Edits to a minibinder against a Halobaculum output domain

The starting design was a 74-residue minibinder directed at a halobacterial output domain-containing protein from Halobaculum.

Target sequence: MSDGETGDDERGDELSGWSLPPSALVVDRVAAAEGTEPVDLRARLYDVVDPEALDRIVERGAPELTVEFRFNGYRVTVDGDGTVLASDAARE

Starting design: MSEEEKKYRKAAELLRDIIKLGEKAAEKFENETLEIEVSPENRVILLKAESSIIRINFSDEEIEEIVKALEKNQ

Computed backbone of the complex, before any changes:
């Protein structure tokens, strides 16, 4: 249901409990925090990190592994358990 | 083959991807340098470029194996 509005999502491995790869979840989470659509974000994820490398690190690391970086004015934390948090980097 | 070799190989692959992650961040500016700071005591690797810092936190076991992989690349 949630994927119907993007219209660009390839149906693949969503049956495994993962709807999107970690990098895609980052973009969705930040867009949600900003109150906008992913396509309207000012910066692309490719501008700050290699999304394929991010995915492999998070997917191959231990569940407690975390990757933290700034993206579109948010502090983003991704952990090996698949959790993505975006908080406002207020002290820019 | 051995459990130790499997752990090392996993850590080496992880390290390779960590480096790729930092290299992409460094490309935004004149690609001058990527600085990698390893703090095993805090279980952290920092990837520093001119305008960005990526922090990666590890389990105790992960950081130990990553340090071994780094030492092998002397």

The binder's first helix lay against the target's helical face, with binder L14, I18 and L21 meeting target I57. Its third strand paired with the target strand spanning T66 to F69. All structures and binding changes described here are computational predictions, not experimental observations. Each trial edited the template, meaning the best binder up to that point.

Trial 1. The edits were D17→Y, I54→V and N57→F. Binder D17 had formed salt bridges with target R56 and R60, I54 had touched target F69, and N57 had hydrogen-bonded to target T66. The set was predicted to be neutral and was not kept. Y17 lay against target A53, R56 and I57, V54 still reached F69, and F57 preserved the backbone pairing. New packing may have offset the lost polar bonds.

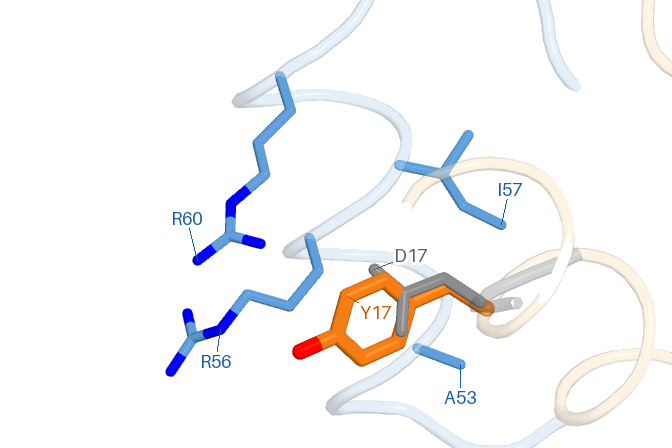
D17→Y beside target A53, R56, I57 and R60, with the old side chain gray, the new one orange and the target blue. Each close-up shows one of several predicted models, with close polar atoms joined by dashes; some don't hold up in repeat predictions, and the text doesn't count them.

Trial 2. K28→M replaced a lysine resting on target D47. Predicted binding was essentially unchanged, and the template stood. Methionine made the same contact, suggesting that the positive charge mattered little.

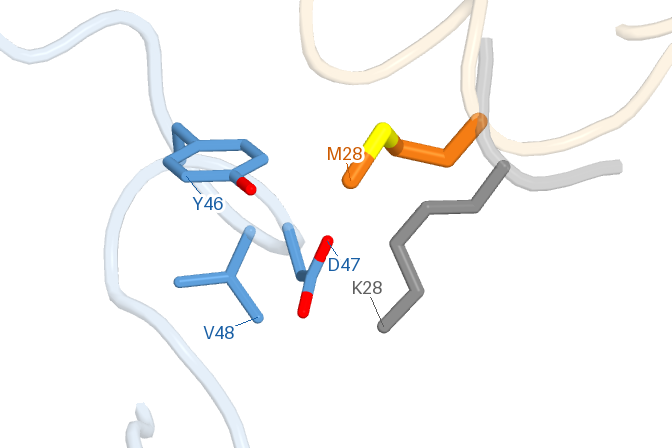
K28→M with target Y46, D47 and V48.

Trial 3. K24→R, A25→L and I56→A came together. Binder K24 had touched target Y46, V49 and D50, A25 had grazed target V48, and I56 had contacted target V67. The variant underperformed in silico. R24 hydrogen-bonded to the Y46 backbone and L25 packed against V48, but A56 scarcely reached the target strand. Lost strand packing was a plausible cause, though not an isolated one.

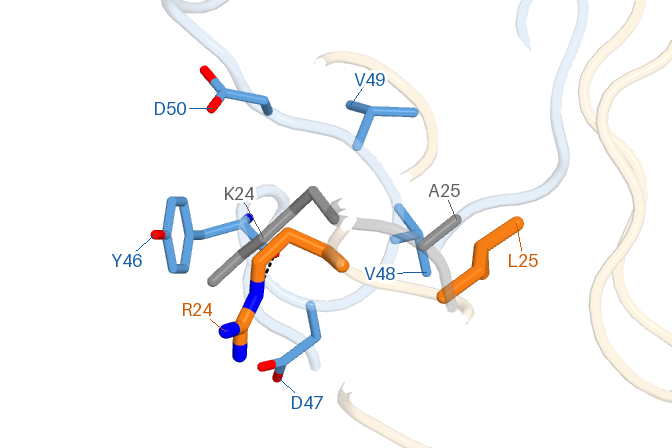
K24→R and A25→L along target residues Y46 to D50.

Trial 4. This trial combined E13→P, L21→K and R55→K. Binder E13 had paired with target R60, L21 had nestled among target V49, A53, L54 and I57, and R55 had shared a backbone hydrogen bond with target E68. The edits were predicted to diminish binding sharply, and no reliable complex emerged. Proline may have disrupted the helix, or lysine may have placed a charge in a hydrophobic patch.

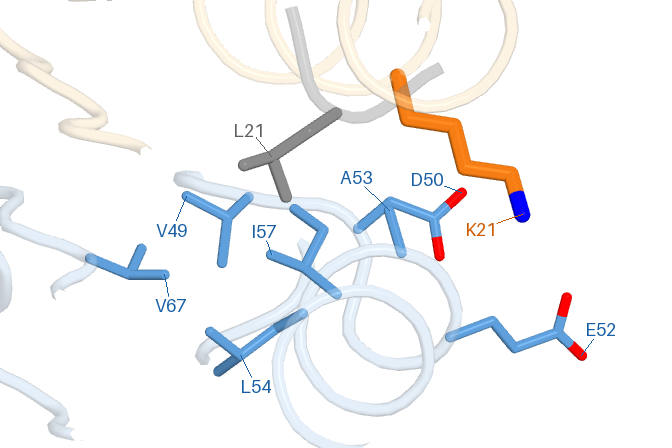
L21→K among target V49, A53, L54 and I57.

Trial 5. I56→E altered the strand residue that contacted target V67. It was predicted to be strongly deleterious, leaving the binder's placement uncertain. A carboxylate probably could not be buried between the paired strands' neighbouring nonpolar side chains.

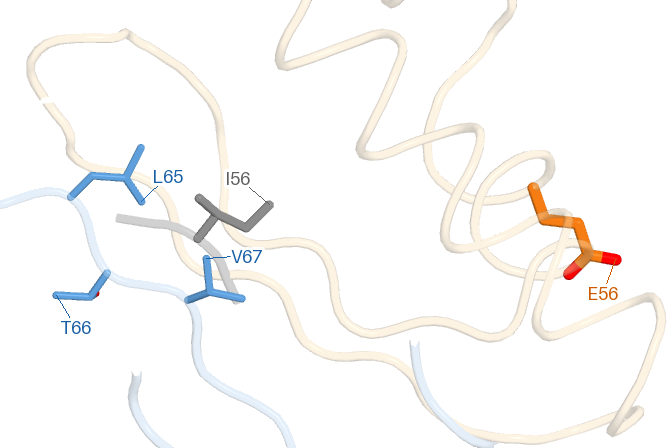
I56→E, laid onto the earlier design's pose, with target L65, T66 and V67.

Trial 6. E13→F, I54→R and E62→N changed the binder's contacts with target R60, F69 and A62, respectively. In silico, the variant underperformed by a wide margin and had no dependable binding pose. A charged arginine beside F69 or the loss of the R60 salt bridge could have been responsible.

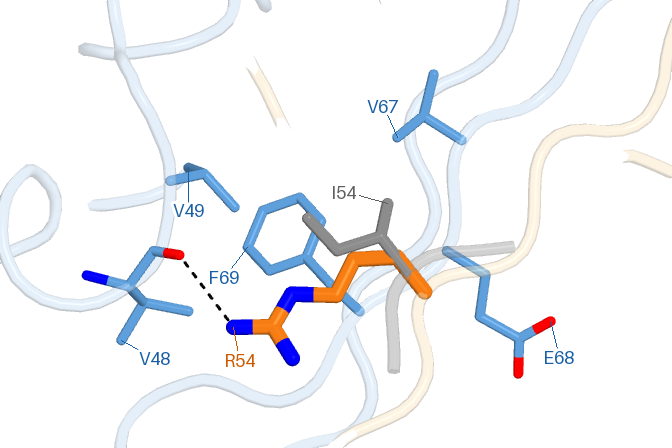
I54→R near target V49, V67 and F69.

Trial 7. E62→R reversed the charge of a residue that touched target A62 and hydrogen-bonded to its backbone. The edit was predicted to be neutral and was dropped. R62 formed a salt bridge with target E64, perhaps exchanging one polar anchor for another.

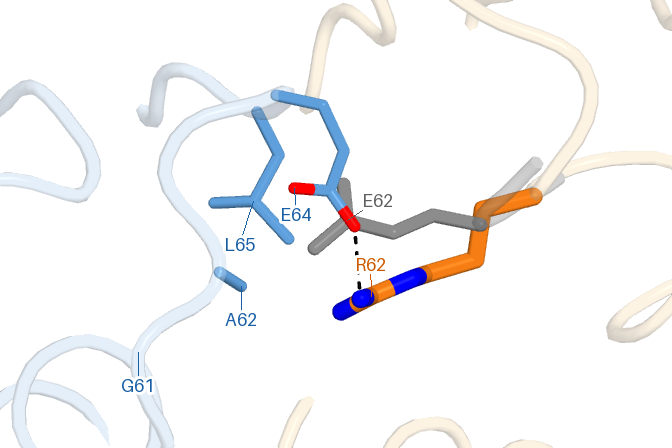
E62→R with target G61, A62, E64 and L65.

Trial 8. I18→E replaced an isoleucine lying against target I57. A large drop in binding was predicted. E18 still touched I57 and even formed a salt bridge with target R60, while binder L14 lost its I57 contact. The ion pair apparently could not repay the cost of putting a charge among hydrophobic residues.

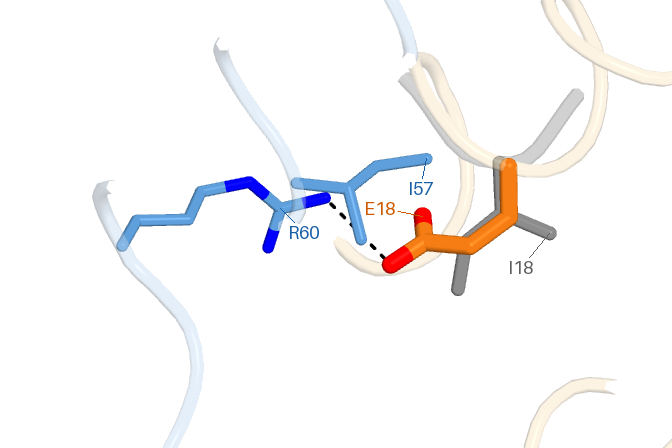
I18→E with target I57 and R60.

Trial 9. The edits were L14→M, D17→L and N57→T. Binder L14 had contacted target I57, D17 had paired with target R56 and R60, and N57 had bonded to target T66. Together they were predicted to boost binding, and all three entered the template. M14 reached target I57 and R60, L17 covered target R56 and I57, and T57 retained the backbone pairing. Binder K20 also gained a salt bridge with target E52. Better nonpolar coverage around I57 may have helped, but no single edit could be credited.

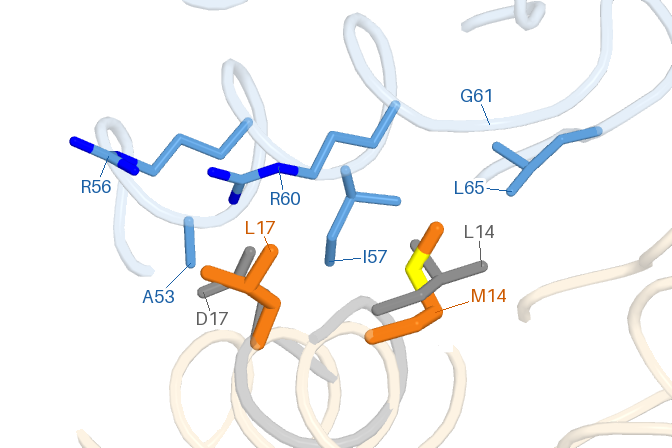
D17→L and L14→M around target R56, I57 and R60.

Trial 10. L21→N changed the leucine seated among target V49, A53, L54 and I57. It was predicted to be deleterious. N21 hydrogen-bonded to the target D50 backbone but, of those four partners, kept only A53. The hydrogen bond seemed a poor substitute for hydrophobic packing.

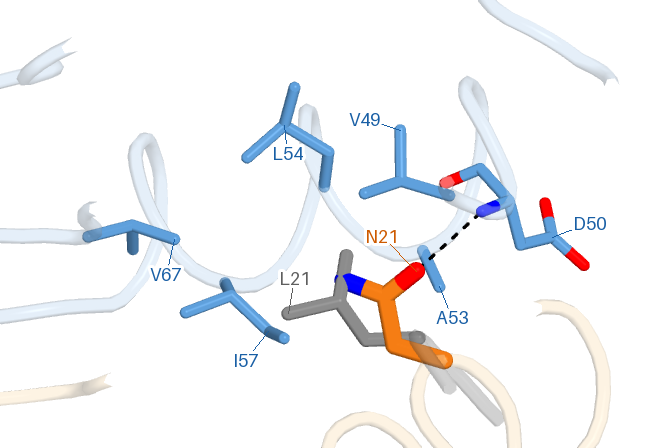
L21→N with target V49, D50, A53, L54 and I57.

Trial 11. K24→F, K28→S and I53→K were tested together. Binder K24 had touched target D50, K28 had formed a salt bridge with target D47, and I53 had only brushed target E68 and F69. Predicted binding stayed about level, so the template remained. F24 added contact with target Y46, S28 lost D47, and K53 stayed peripheral. Binder K20 lost its salt bridge to target E52, so gains and losses may have cancelled.

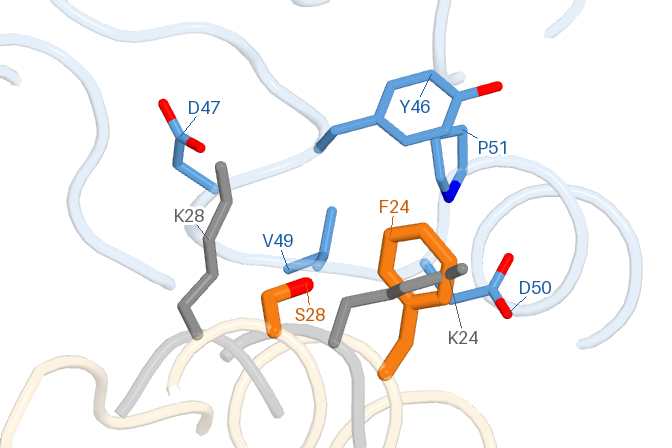
K24→F and K28→S near target Y46, D47 and D50.

Trial 12. A25→L, now alone, enlarged a residue touching target V48. The variant outperformed the template in silico and replaced it. L25 packed against V48, and binder K24 regained target Y46. Leucine probably filled the space better than alanine, which suggested that the loss in trial 3 arose from the accompanying edits.

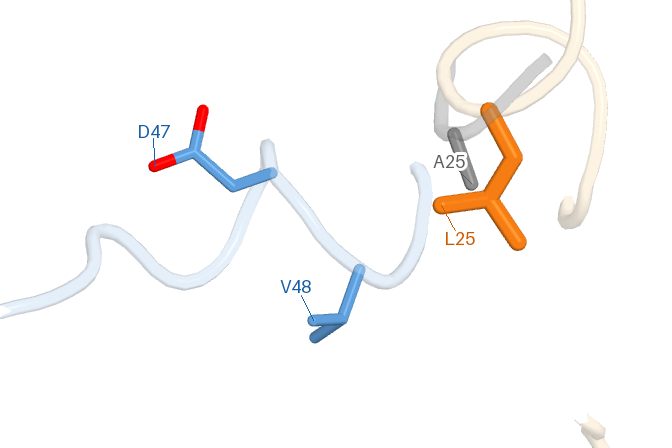
A25→L with target D47 and V48.

Trial 13. E62→M removed a glutamate that touched target G61 and A62 and hydrogen-bonded to the A62 backbone. This was predicted to diminish binding. M62 found no lasting partner on the target. Given arginine's neutral result, the site appeared to favor a polar interaction over any particular charge.

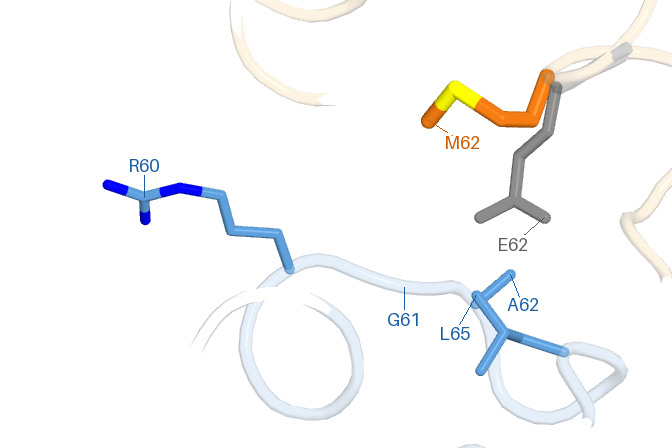
E62→M beside target R60, G61, A62 and L65.

Trial 14. The edits were L17→Y, L25→W and I53→V. Binder L17 had covered target R56 and I57, L25 had met target V48, and I53 lay at the interface margin. The combination underperformed in silico. The new residues kept the same partners, but binder E13, L21 and K24 lost interactions with target R56, D50 and Y46, respectively. The aromatic bulk may have shifted the helix, although tyrosine at 17 had been tolerated in the context of trial 1.

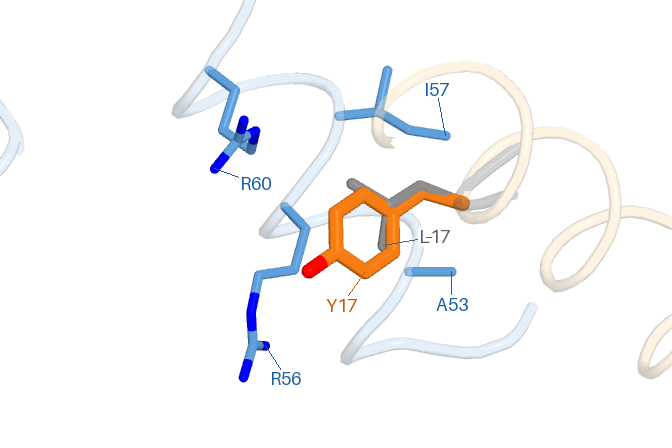
L17→Y with target A53, R56, I57 and R60.

Trial 15. E13→R, L21→Y and K24→R were combined. Binder E13 had paired with target R56 and R60, L21 had occupied the hydrophobic patch, and K24 had touched target Y46. The set was predicted to be highly deleterious. R13 put a positive charge near R60, and Y21 lost target V49, L54 and I57. R24 formed a salt bridge with target D50 while binder K20 lost its own. Repulsion and poorer packing could both have contributed.

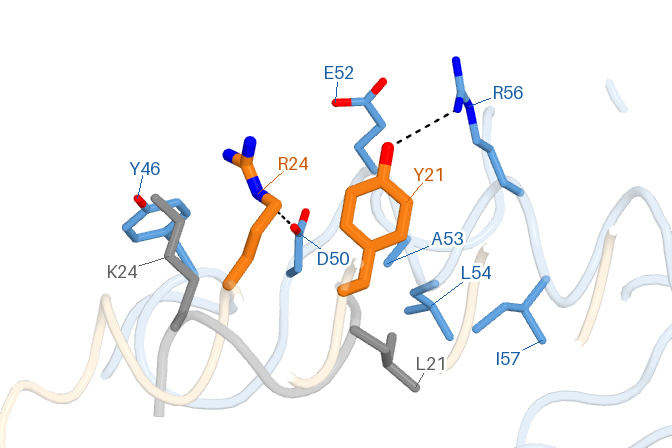
L21→Y and K24→R with target Y46, D50, A53, L54 and I57.

Trial 16. This trial introduced K24→R, S52→E and I53→E. Binder K24 had rested on target Y46, whereas S52 and I53 had made little or no contact. The predicted effect was neutral, and the edits were not retained. R24 added a hydrogen bond to the Y46 backbone, and both glutamates stayed marginal. R24 was therefore unlikely to have driven the losses in trials 3 and 15.

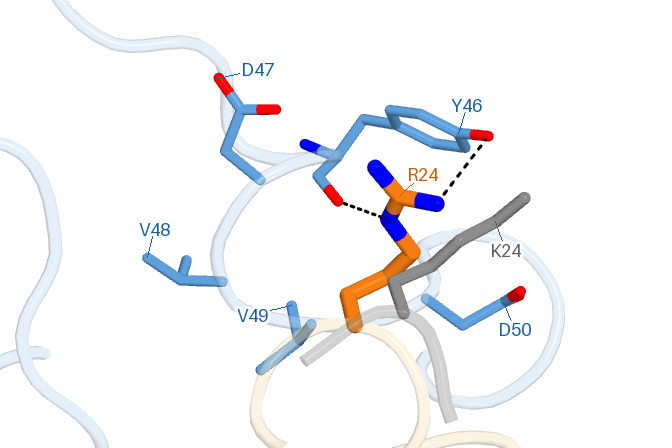
K24→R along target residues Y46 to D50.

Trial 17. The edits were K20→R, K28→S and N31→G. Binder K20 had formed salt bridges with target D50 and E52, K28 had touched target D47, and N31 had no persistent contact. The variant matched the template in silico without displacing it. R20 kept both salt bridges but approached the like-charged target R56, S28 hydrogen-bonded to the D47 backbone, and G31 stayed clear. These exchanges appeared roughly equivalent.

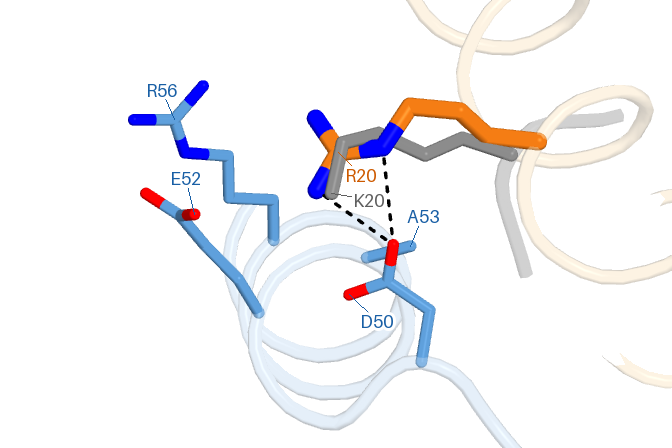
K20→R with target D50, E52, A53 and R56.

The best design was that of trial 12, carrying L14→M, D17→L, A25→L and N57→T. It outperformed the starting design in silico, and its interface was predicted with confidence.

Final design: MSEEEKKYRKAAEMLRLIIKLGEKLAEKFENETLEIEVSPENRVILLKAESSIIRITFSDEEIEEIVKALEKNQ

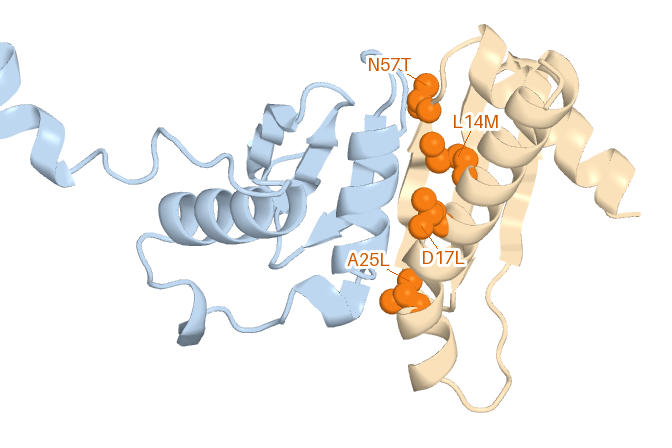
The whole final complex, with the target pale blue, the binder pale orange and side chains that differ from the start as orange spheres.

For this target, the predictions favored a nonpolar stripe along the binder's first helix: M14 and L17 over target I57, I18 alongside, L21 in the patch formed by target V49, A53, L54 and I57, and L25 against target V48. They also favored backbone pairing through binder positions 55 and 57, with hydrophobic residues at 54 and 56 facing target F69 and V67. At the rim, the preferred arrangement placed an acidic binder residue 13 near target R56 and R60, a basic residue 20 near target D50 and E52, and a long polar side chain at 62. Binder positions 24, 28 and 53 appeared tolerant. The predictions argued against charges at binder positions 18 and 56, asparagine at 21 and methionine at 62. Less certainly, because the edits came in groups, they disfavored charges at 21 and 54, large aromatics at 21 and 25, alanine at 56, and replacing E13.